The starting design is a 94-residue helical minibinder that lies against a putative pterin-4-alpha-carbinolamine dehydratase from Comamonadaceae.

Target sequence: MHKLEGAALQTQLDRLPRWHFNPERHAVERRLVFSDFNAAFGFMSRVALAAEQRNHHPEWANVYNRVEIAFTTHEAGGLSLRDIEFALWVDGVASHMGA

Starting design: DKLSEEDAEILEIVMAELYIKLMTQFGFYSEEFDDAYDEAYDELMGTAKDGSRAEAVEAVKEIARELFDIMAEDNPDLTEEDLEYLLDYLESLL

Folding the sequences together gives this model.
């Protein structure tokens, strides 16, 4: 998968208004807040199963009801379409779970 | 009538749109699909500057047909109407 740069990068970032692009990591990042730990863990569990199916895994951390999640593609040297697709899926799950 | 640098950027955007559309609306991840996409992308972008705009448009449509067929192998609900919609959508971007 190829690193997104230039106009292609900007076009794809426009799909992810809730995500922050970190140019130093060449990654998209999002902070999520859930009602409690059970909801945050449930979200992470859904994402973990999806990550294994995609053979593509987030960089993330959890503190109580908060999840910080990031996507980048190390073998591409940065953000790729695999990251964009997965972030869009995450947005759908997060919206369903009230985050 | 060769592709400009701006035309190459448009082709890259359209190819990204094809990937996202197929993955979000028509099918599921598979290693076969990703490998086919990467191969087709590399071939298209590697030859784009040597061809006409019309040839590049037709190549994108052929790639879309091939990738759609891969997804259709595992998704019996996909129809020729879905493919026609995809092709029309891609043309609207070009």
């Amino acid at each position: 998968m190829h690193k997104l740069e230039g106009a292609a990068l900007q076009t794809q970032l426009d799909r992810l208004p809730r995500w922050h692009f970190n140019p130093e990591r060449h990654a998209v990042e999002r902070r999520l807040v859930f009602s409690d730990f059970n909801a945050a863990f449930g979200f992470m569990s859904r994402v973990a199963l999806a990550a294994e199916q995609r053979n593509h895994h987030p960089e993330w951390a959890n503190v109580y009801n908060r999840v910080e999640i990031a996507f980048t593609t190390h073998e591409a040297g940065g953000l790729s379409l695999r990251d964009i697709e997965f972030a869009l899926w995450v947005d759908g799950v997060a919206s369903h779970m009230g985050a | 009538d060769k592709l400009s640098e701006e035309d190459a950027e448009i082709l890259e955007i359209v190819m990204a749109e094809l990937y996202i559309k197929l993955m979000t609306q028509f099918g599921f991840y598979s290693e076969e699909f990703d490998d086919a996409y990467d191969e087709a992308y590399d071939e298209l972008m590697g030859t784009a500057k040597d061809g006409s705009r019309a040839e590049a448009v037709e190549a994108v449509k052929e790639i879309a047909r091939e990738l759609f067929d891969i997804m259709a192998e595992d998704n019996p609900d996909l129809t020729e109407e879905d493919l026609e919609y995809l092709l029309d959508y891609l043309e609207s971007l070009l």

On binder helix 1, A16, Y19 and I20 gather around target L81, M23 rests on target E85, and E17 forms a salt bridge with target R15. Loop residue Y29 meets target R54, while helix 2 reaches target M1, H2, L81 and R82. All structures and effects on binding are computed, not measured. Each design is compared with the template, the best design up to that point.

E17Y with Y29E is predicted to impair binding severely. Tyrosine cannot keep the salt bridge to target R15, and glutamate replaces the ring that lay against target R54. No reliable binding mode emerges, and either mutation could be responsible.

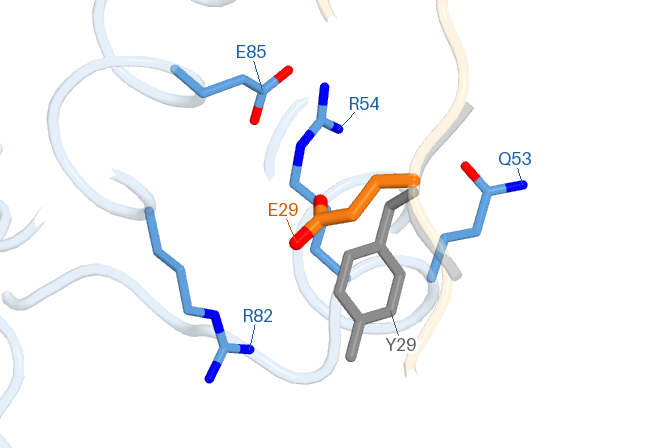
Y29E overlaid on the template pose near target Q53, R54, R82 and E85, with the old side chain gray, the new one orange and target residues blue. Throughout, dashed lines are the polar contacts of just the one model drawn; the discussion ignores those that don't recur across predictions.

Y19F gives a poorer predicted binder, whose placement is uncertain. Y19 lies against target M1 and L81, and phenylalanine keeps its ring, so the missing hydroxyl probably matters, although the contacts do not show how.

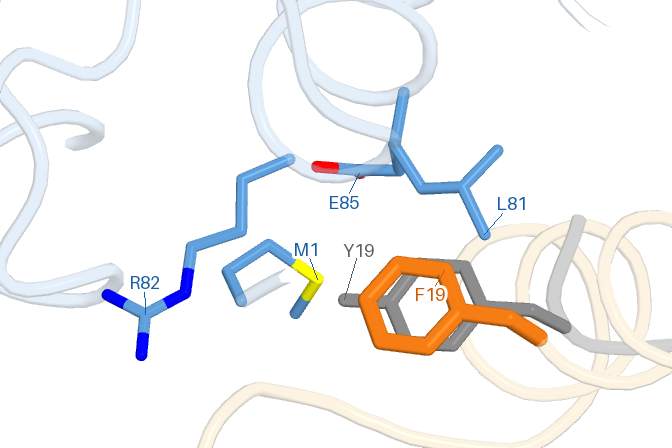
Y19F with target M1, L81, R82 and E85.

With M23I and Y37P, the modelled interface deteriorates sharply. M23 and Y37 had covered target E85 and L81, respectively, and the mutant cannot be placed reliably. Proline removes an aromatic surface and may distort helix 2, but its effect is not separable from that of M23I.

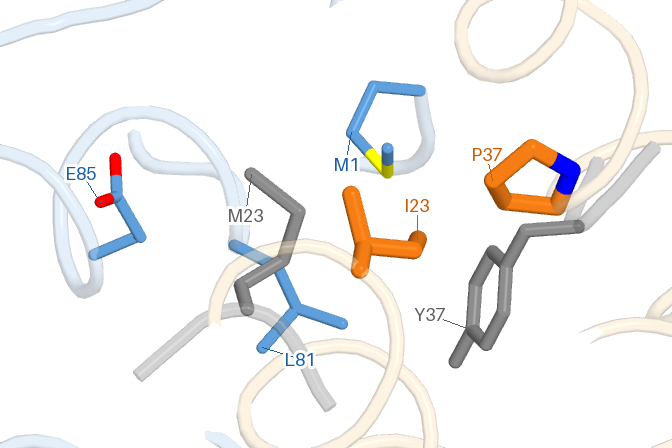
Y37P and M23I overlaid on the template pose, with target M1, L81 and E85.

I13L is predicted to be strongly deleterious. This helix 1 residue only grazes target A7, A8 and T11, yet its isomer leaves the binding mode unresolved. Side-chain shape may matter here, but such light contacts do not explain the loss.

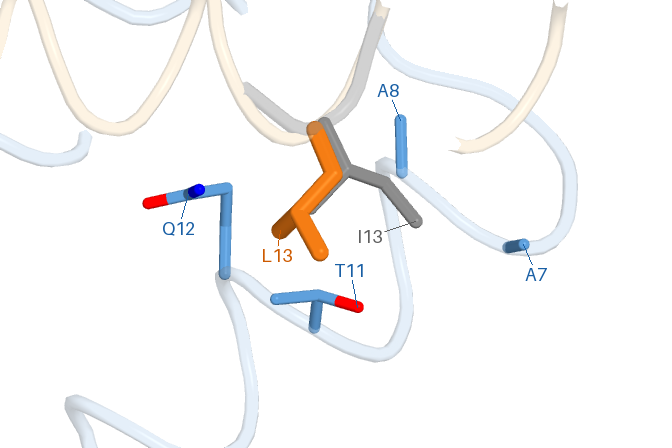
I13L overlaid on the template pose, with target A7, A8, T11 and Q12.

Combining Y19V and Y41N yields a much poorer predicted binder. Smaller side chains replace the helix 1 ring against target M1 and L81 and the helix 2 ring against target H2. Lost packing at either site could explain why no dependable complex results.

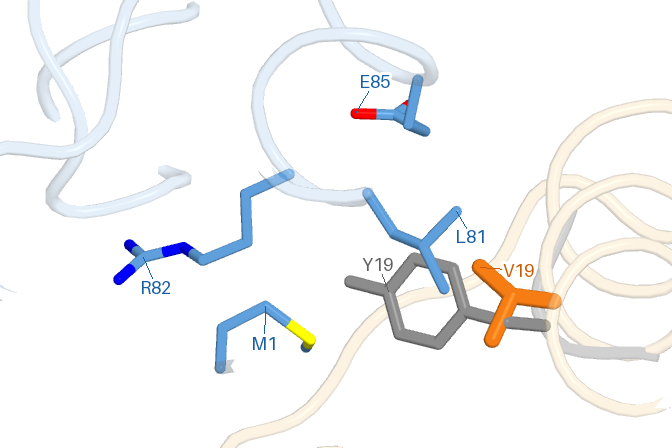
Y19V overlaid on the template pose, with target M1, L81, R82 and E85.

E12D is predicted to be neutral and is not retained. The shorter acid keeps the charge on helix 1 but draws back from target A8, suggesting that this contact adds little.

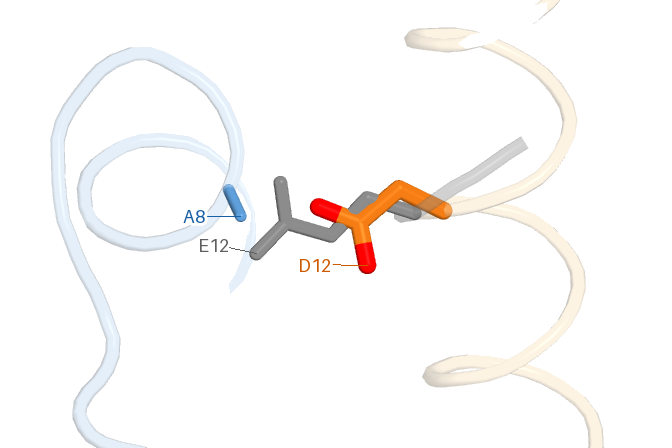
E12D with target A8.

Y41H with V57A leaves predicted binding essentially unchanged, and neither is kept. Histidine lies against target H2 as tyrosine did, while position 57 on helix 3 has no persistent target contact in either form. Binder E12 loses its contact with target A8, again at no evident cost.

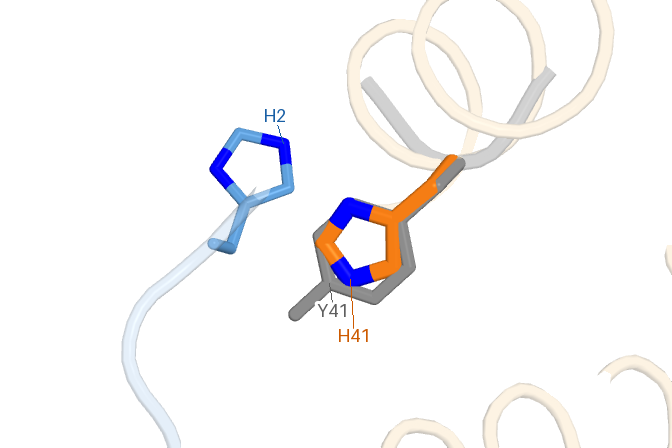
Y41H with target H2.

The modelled interface deteriorates greatly with E17W. A bulky, uncharged indole replaces the carboxylate paired with target R15, and the binder has no well-defined position. Loss of the salt bridge, crowding or both are plausible causes.

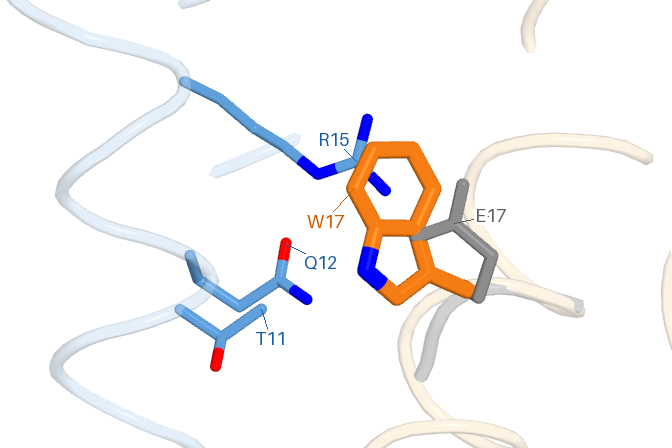
E17W overlaid on the template pose, with target T11, Q12 and R15.

T24Q is predicted to improve binding, and this design becomes the template. Threonine on helix 1 only brushed target L88, whereas the longer glutamine settles against target E85. Binder I13 now engages target T11, and binder I20 exchanges target I84 for L88. The gain may reflect both longer reach and a small reseating of the helix.

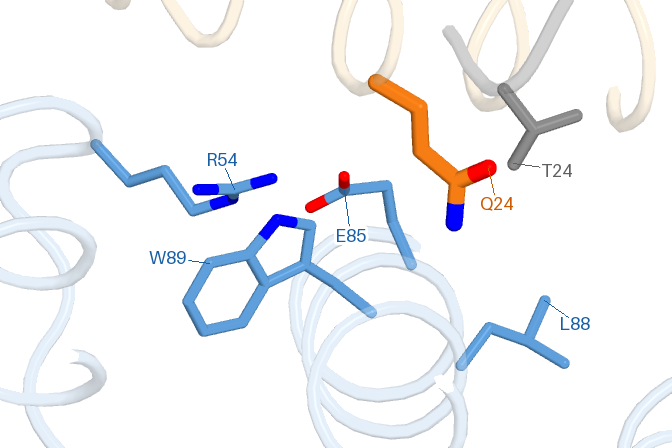
T24Q with target R54, E85, L88 and W89.

Y29S makes neither a better nor a poorer predicted binder and is not adopted. In the current template, Y29 contacts target R54, N55 and R82, and its backbone hydrogen-bonds to that of target Q53. Serine merely skims this patch, so the ring appears less important than its contacts suggest.

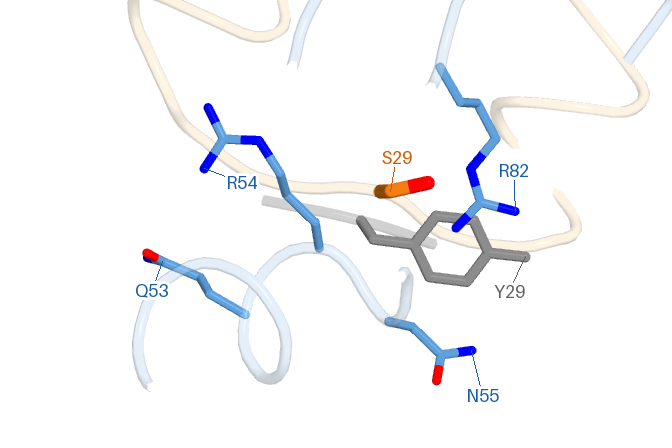
Y29S with target Q53, R54, N55 and R82.

With A16S and G27P, the modelled interface improves greatly, and both join T24Q in the template. On helix 1, serine preserves alanine's contact with target L81 and adds hydrogen bonds to target Q12 and R15, so a small hydroxyl seems suited to this border between nonpolar and polar surface. In the loop, proline rests on target Q53, where glycine made no lasting contact, and may also stiffen the backbone. This design alone cannot divide the credit.

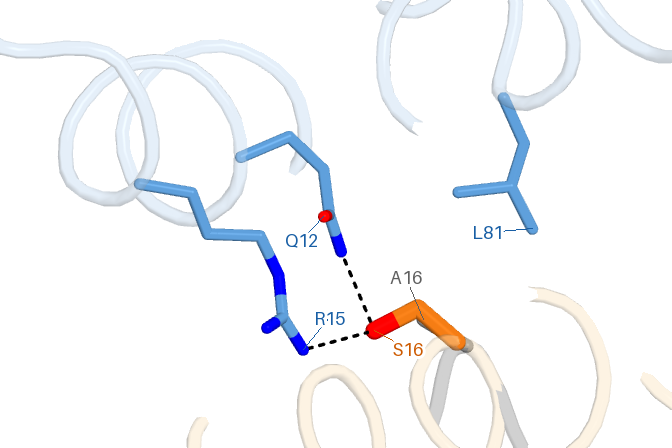
A16S with target Q12, R15 and L81.

The reversion P27G is predicted to be deleterious, so proline stays. The contact with target Q53 disappears, as does the packing of binder D38 against target H2. This isolates a contribution from P27, and because the loss is smaller than the preceding gain, S16 probably contributes too.

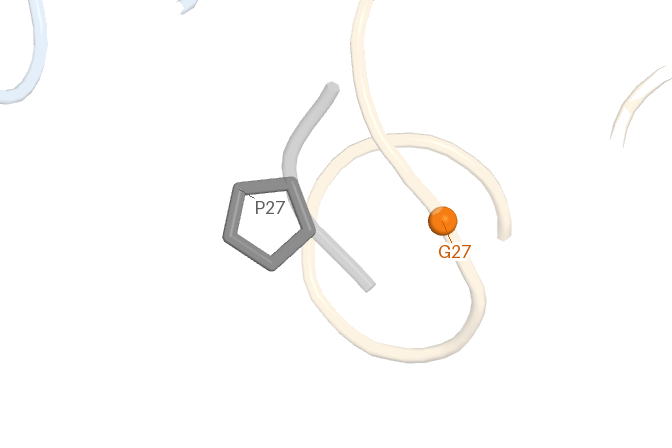
P27G, with the template overlaid on the new pose.

M23L has no appreciable effect on predicted binding, and the template keeps methionine. Leucine covers target E85 in its place, although binder Y19 loses its own contact with that residue. Either nonpolar side chain seems adequate here.

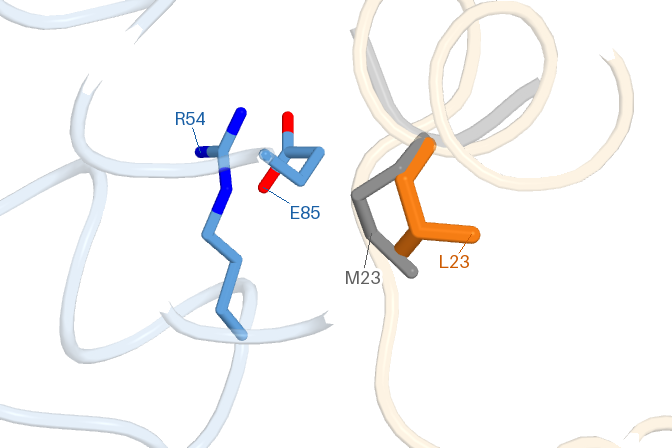
M23L with target R54 and E85.

Together, E9R and Y19M are predicted to impair binding greatly. On helix 1, E9 hardly reaches target T11, whereas Y19 now nestles among target M1, L81, R82 and E85. The mutant has no trustworthy pose. A flexible methionine may be a poor substitute for the ring, but the charge reversal cannot be excluded as a cause.

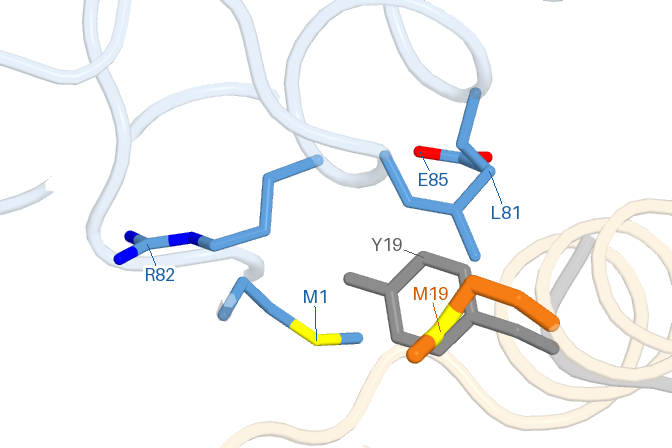
Y19M overlaid on the template pose, with target M1, L81, R82 and E85.

I20S produces a far poorer predicted binder. Isoleucine fills the space between target R15, L81, E85 and L88, where the leucines and the carbon stems of the charged residues can offer nonpolar surface. Small, polar serine probably leaves this space unfilled, and the binding mode becomes uncertain.

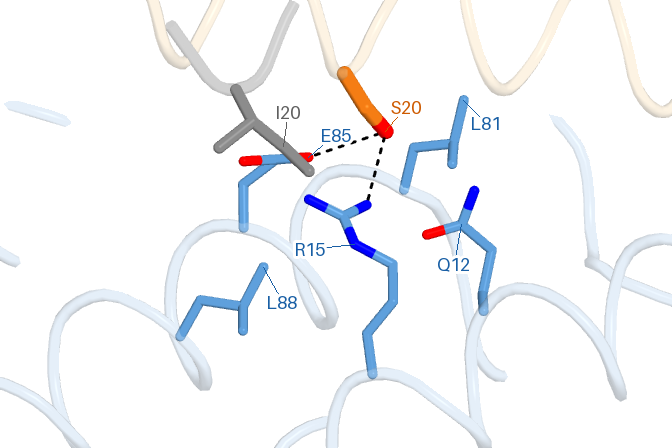
I20S with target Q12, R15, L81, E85 and L88.

The pair E17Q and Y37A is predicted to be highly deleterious. Glutamine keeps the size of glutamate but lacks the charge that pairs with target R15, and alanine removes the ring against target M1 and L81. No reliable pose remains, and the two effects cannot be disentangled.

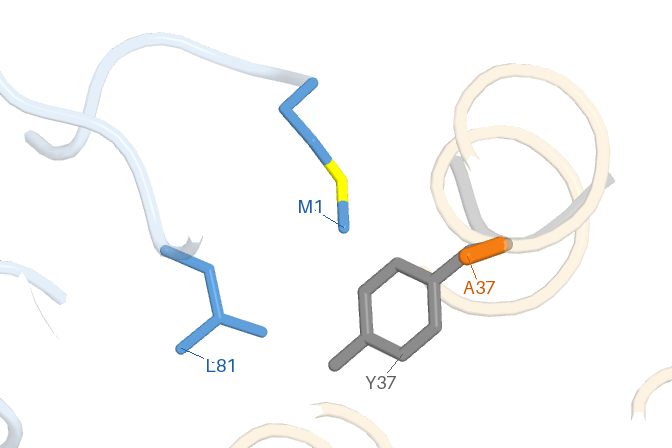
Y37A overlaid on the template pose, with target M1 and L81.

When F28M accompanies D38A, the modelled interface deteriorates severely. Loop residue F28 makes only glancing contact with target Q53 and R54, while D38 on helix 2 hydrogen-bonds to the backbone of target M1 and H2. Alanine's side chain cannot make those bonds, which may explain the ill-defined complex, although F28 could also support the binder's own fold.

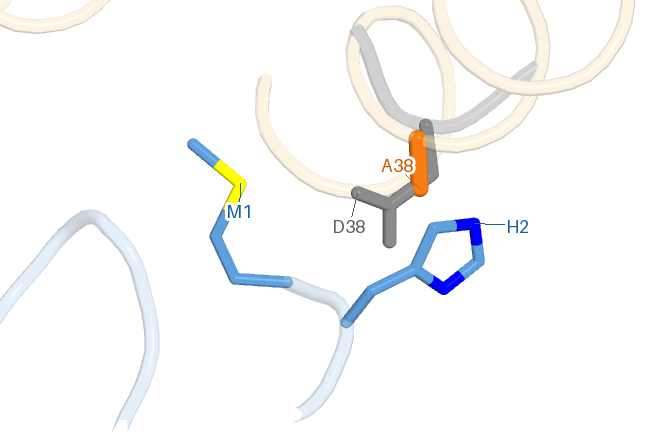
D38A overlaid on the template pose, with target M1 and H2.

P27I with Y29L is a much poorer predicted binder. Isoleucine still meets target Q53, and leucine keeps target N55 but not R82. Binder Q24 gains a hydrogen bond to target E85, yet binder Y19 parts from that residue and binder I20 from target R15 and L88. Since Y29S was tolerated in an earlier template, loss of proline's rigidity may be what unsettles helix 1, but neither mutation is tested alone.

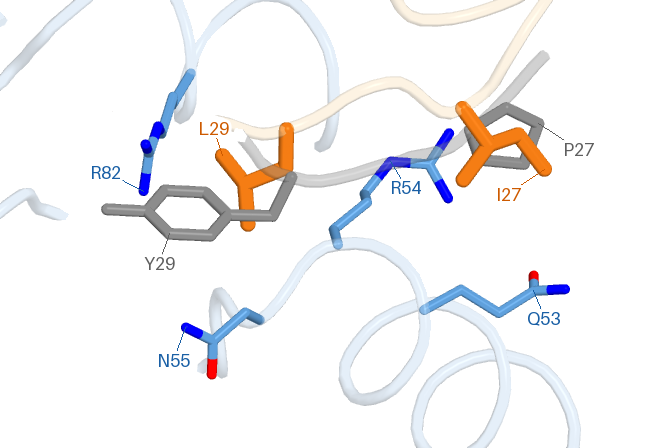
Y29L and P27I with target Q53, R54, N55 and R82.

E12T with Y19E is predicted to impair binding strongly. In this template, binder E12 touches target A8 and T11 and hydrogen-bonds to target Q12, which threonine may be too short to reach. Glutamate at position 19 replaces the ring with a negative charge near target E85. Either change could account for the absence of a credible pose.

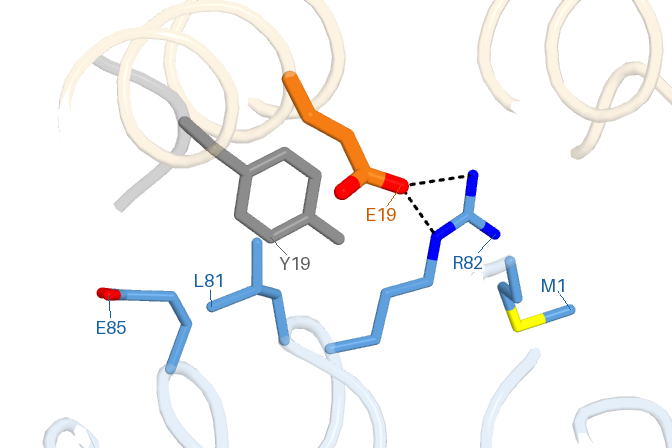
Y19E with target M1, L81, R82 and E85.

The best design overall carries A16S, T24Q and G27P. It is a far better predicted binder than the starting design, and its interface is modelled with confidence.

Final design: DKLSEEDAEILEIVMSELYIKLMQQFPFYSEEFDDAYDEAYDELMGTAKDGSRAEAVEAVKEIARELFDIMAEDNPDLTEEDLEYLLDYLESLL

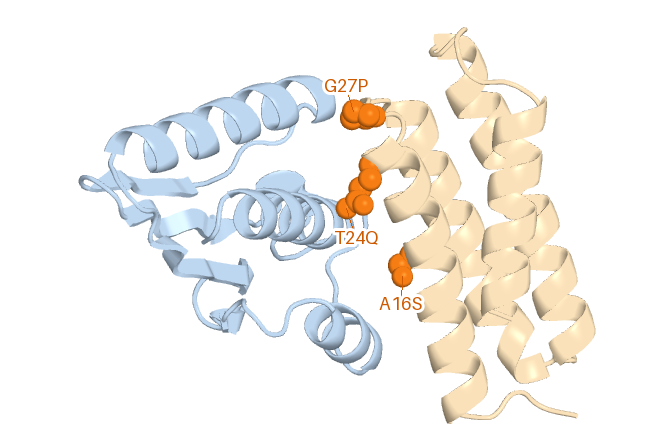
The final complex, with the target pale blue, the binder pale orange and the side chains introduced by A16S, T24Q and G27P as orange spheres.

For this target, the predictions favor a helix that covers target L81 and E85 while making polar contacts with target Q12 and R15. On binder helix 1, that means a small hydrogen-bonding serine at 16, an acid at 17, tyrosine at 19 and a substantial nonpolar side chain at 20, supported by isoleucine at 13, methionine or leucine at 23 and glutamine at 24. In the loop, proline is favored at 27, against target Q53. On helix 2, an aromatic ring at 37 and a hydrogen-bonding aspartate at 38 appear to hold the target's N-terminus, although the evidence for both comes from paired mutations.

Binder positions 12, 29 and 41 look more permissive, having accepted aspartate, serine and histidine, respectively, in earlier templates. The predictions argue against removing the charge at 17, placing a small polar residue at 20, giving up the loop proline or, less certainly, putting proline within helix 2. Even conservative exchanges call for caution at 13 and 19, where I13L and Y19F are each predicted to impair binding.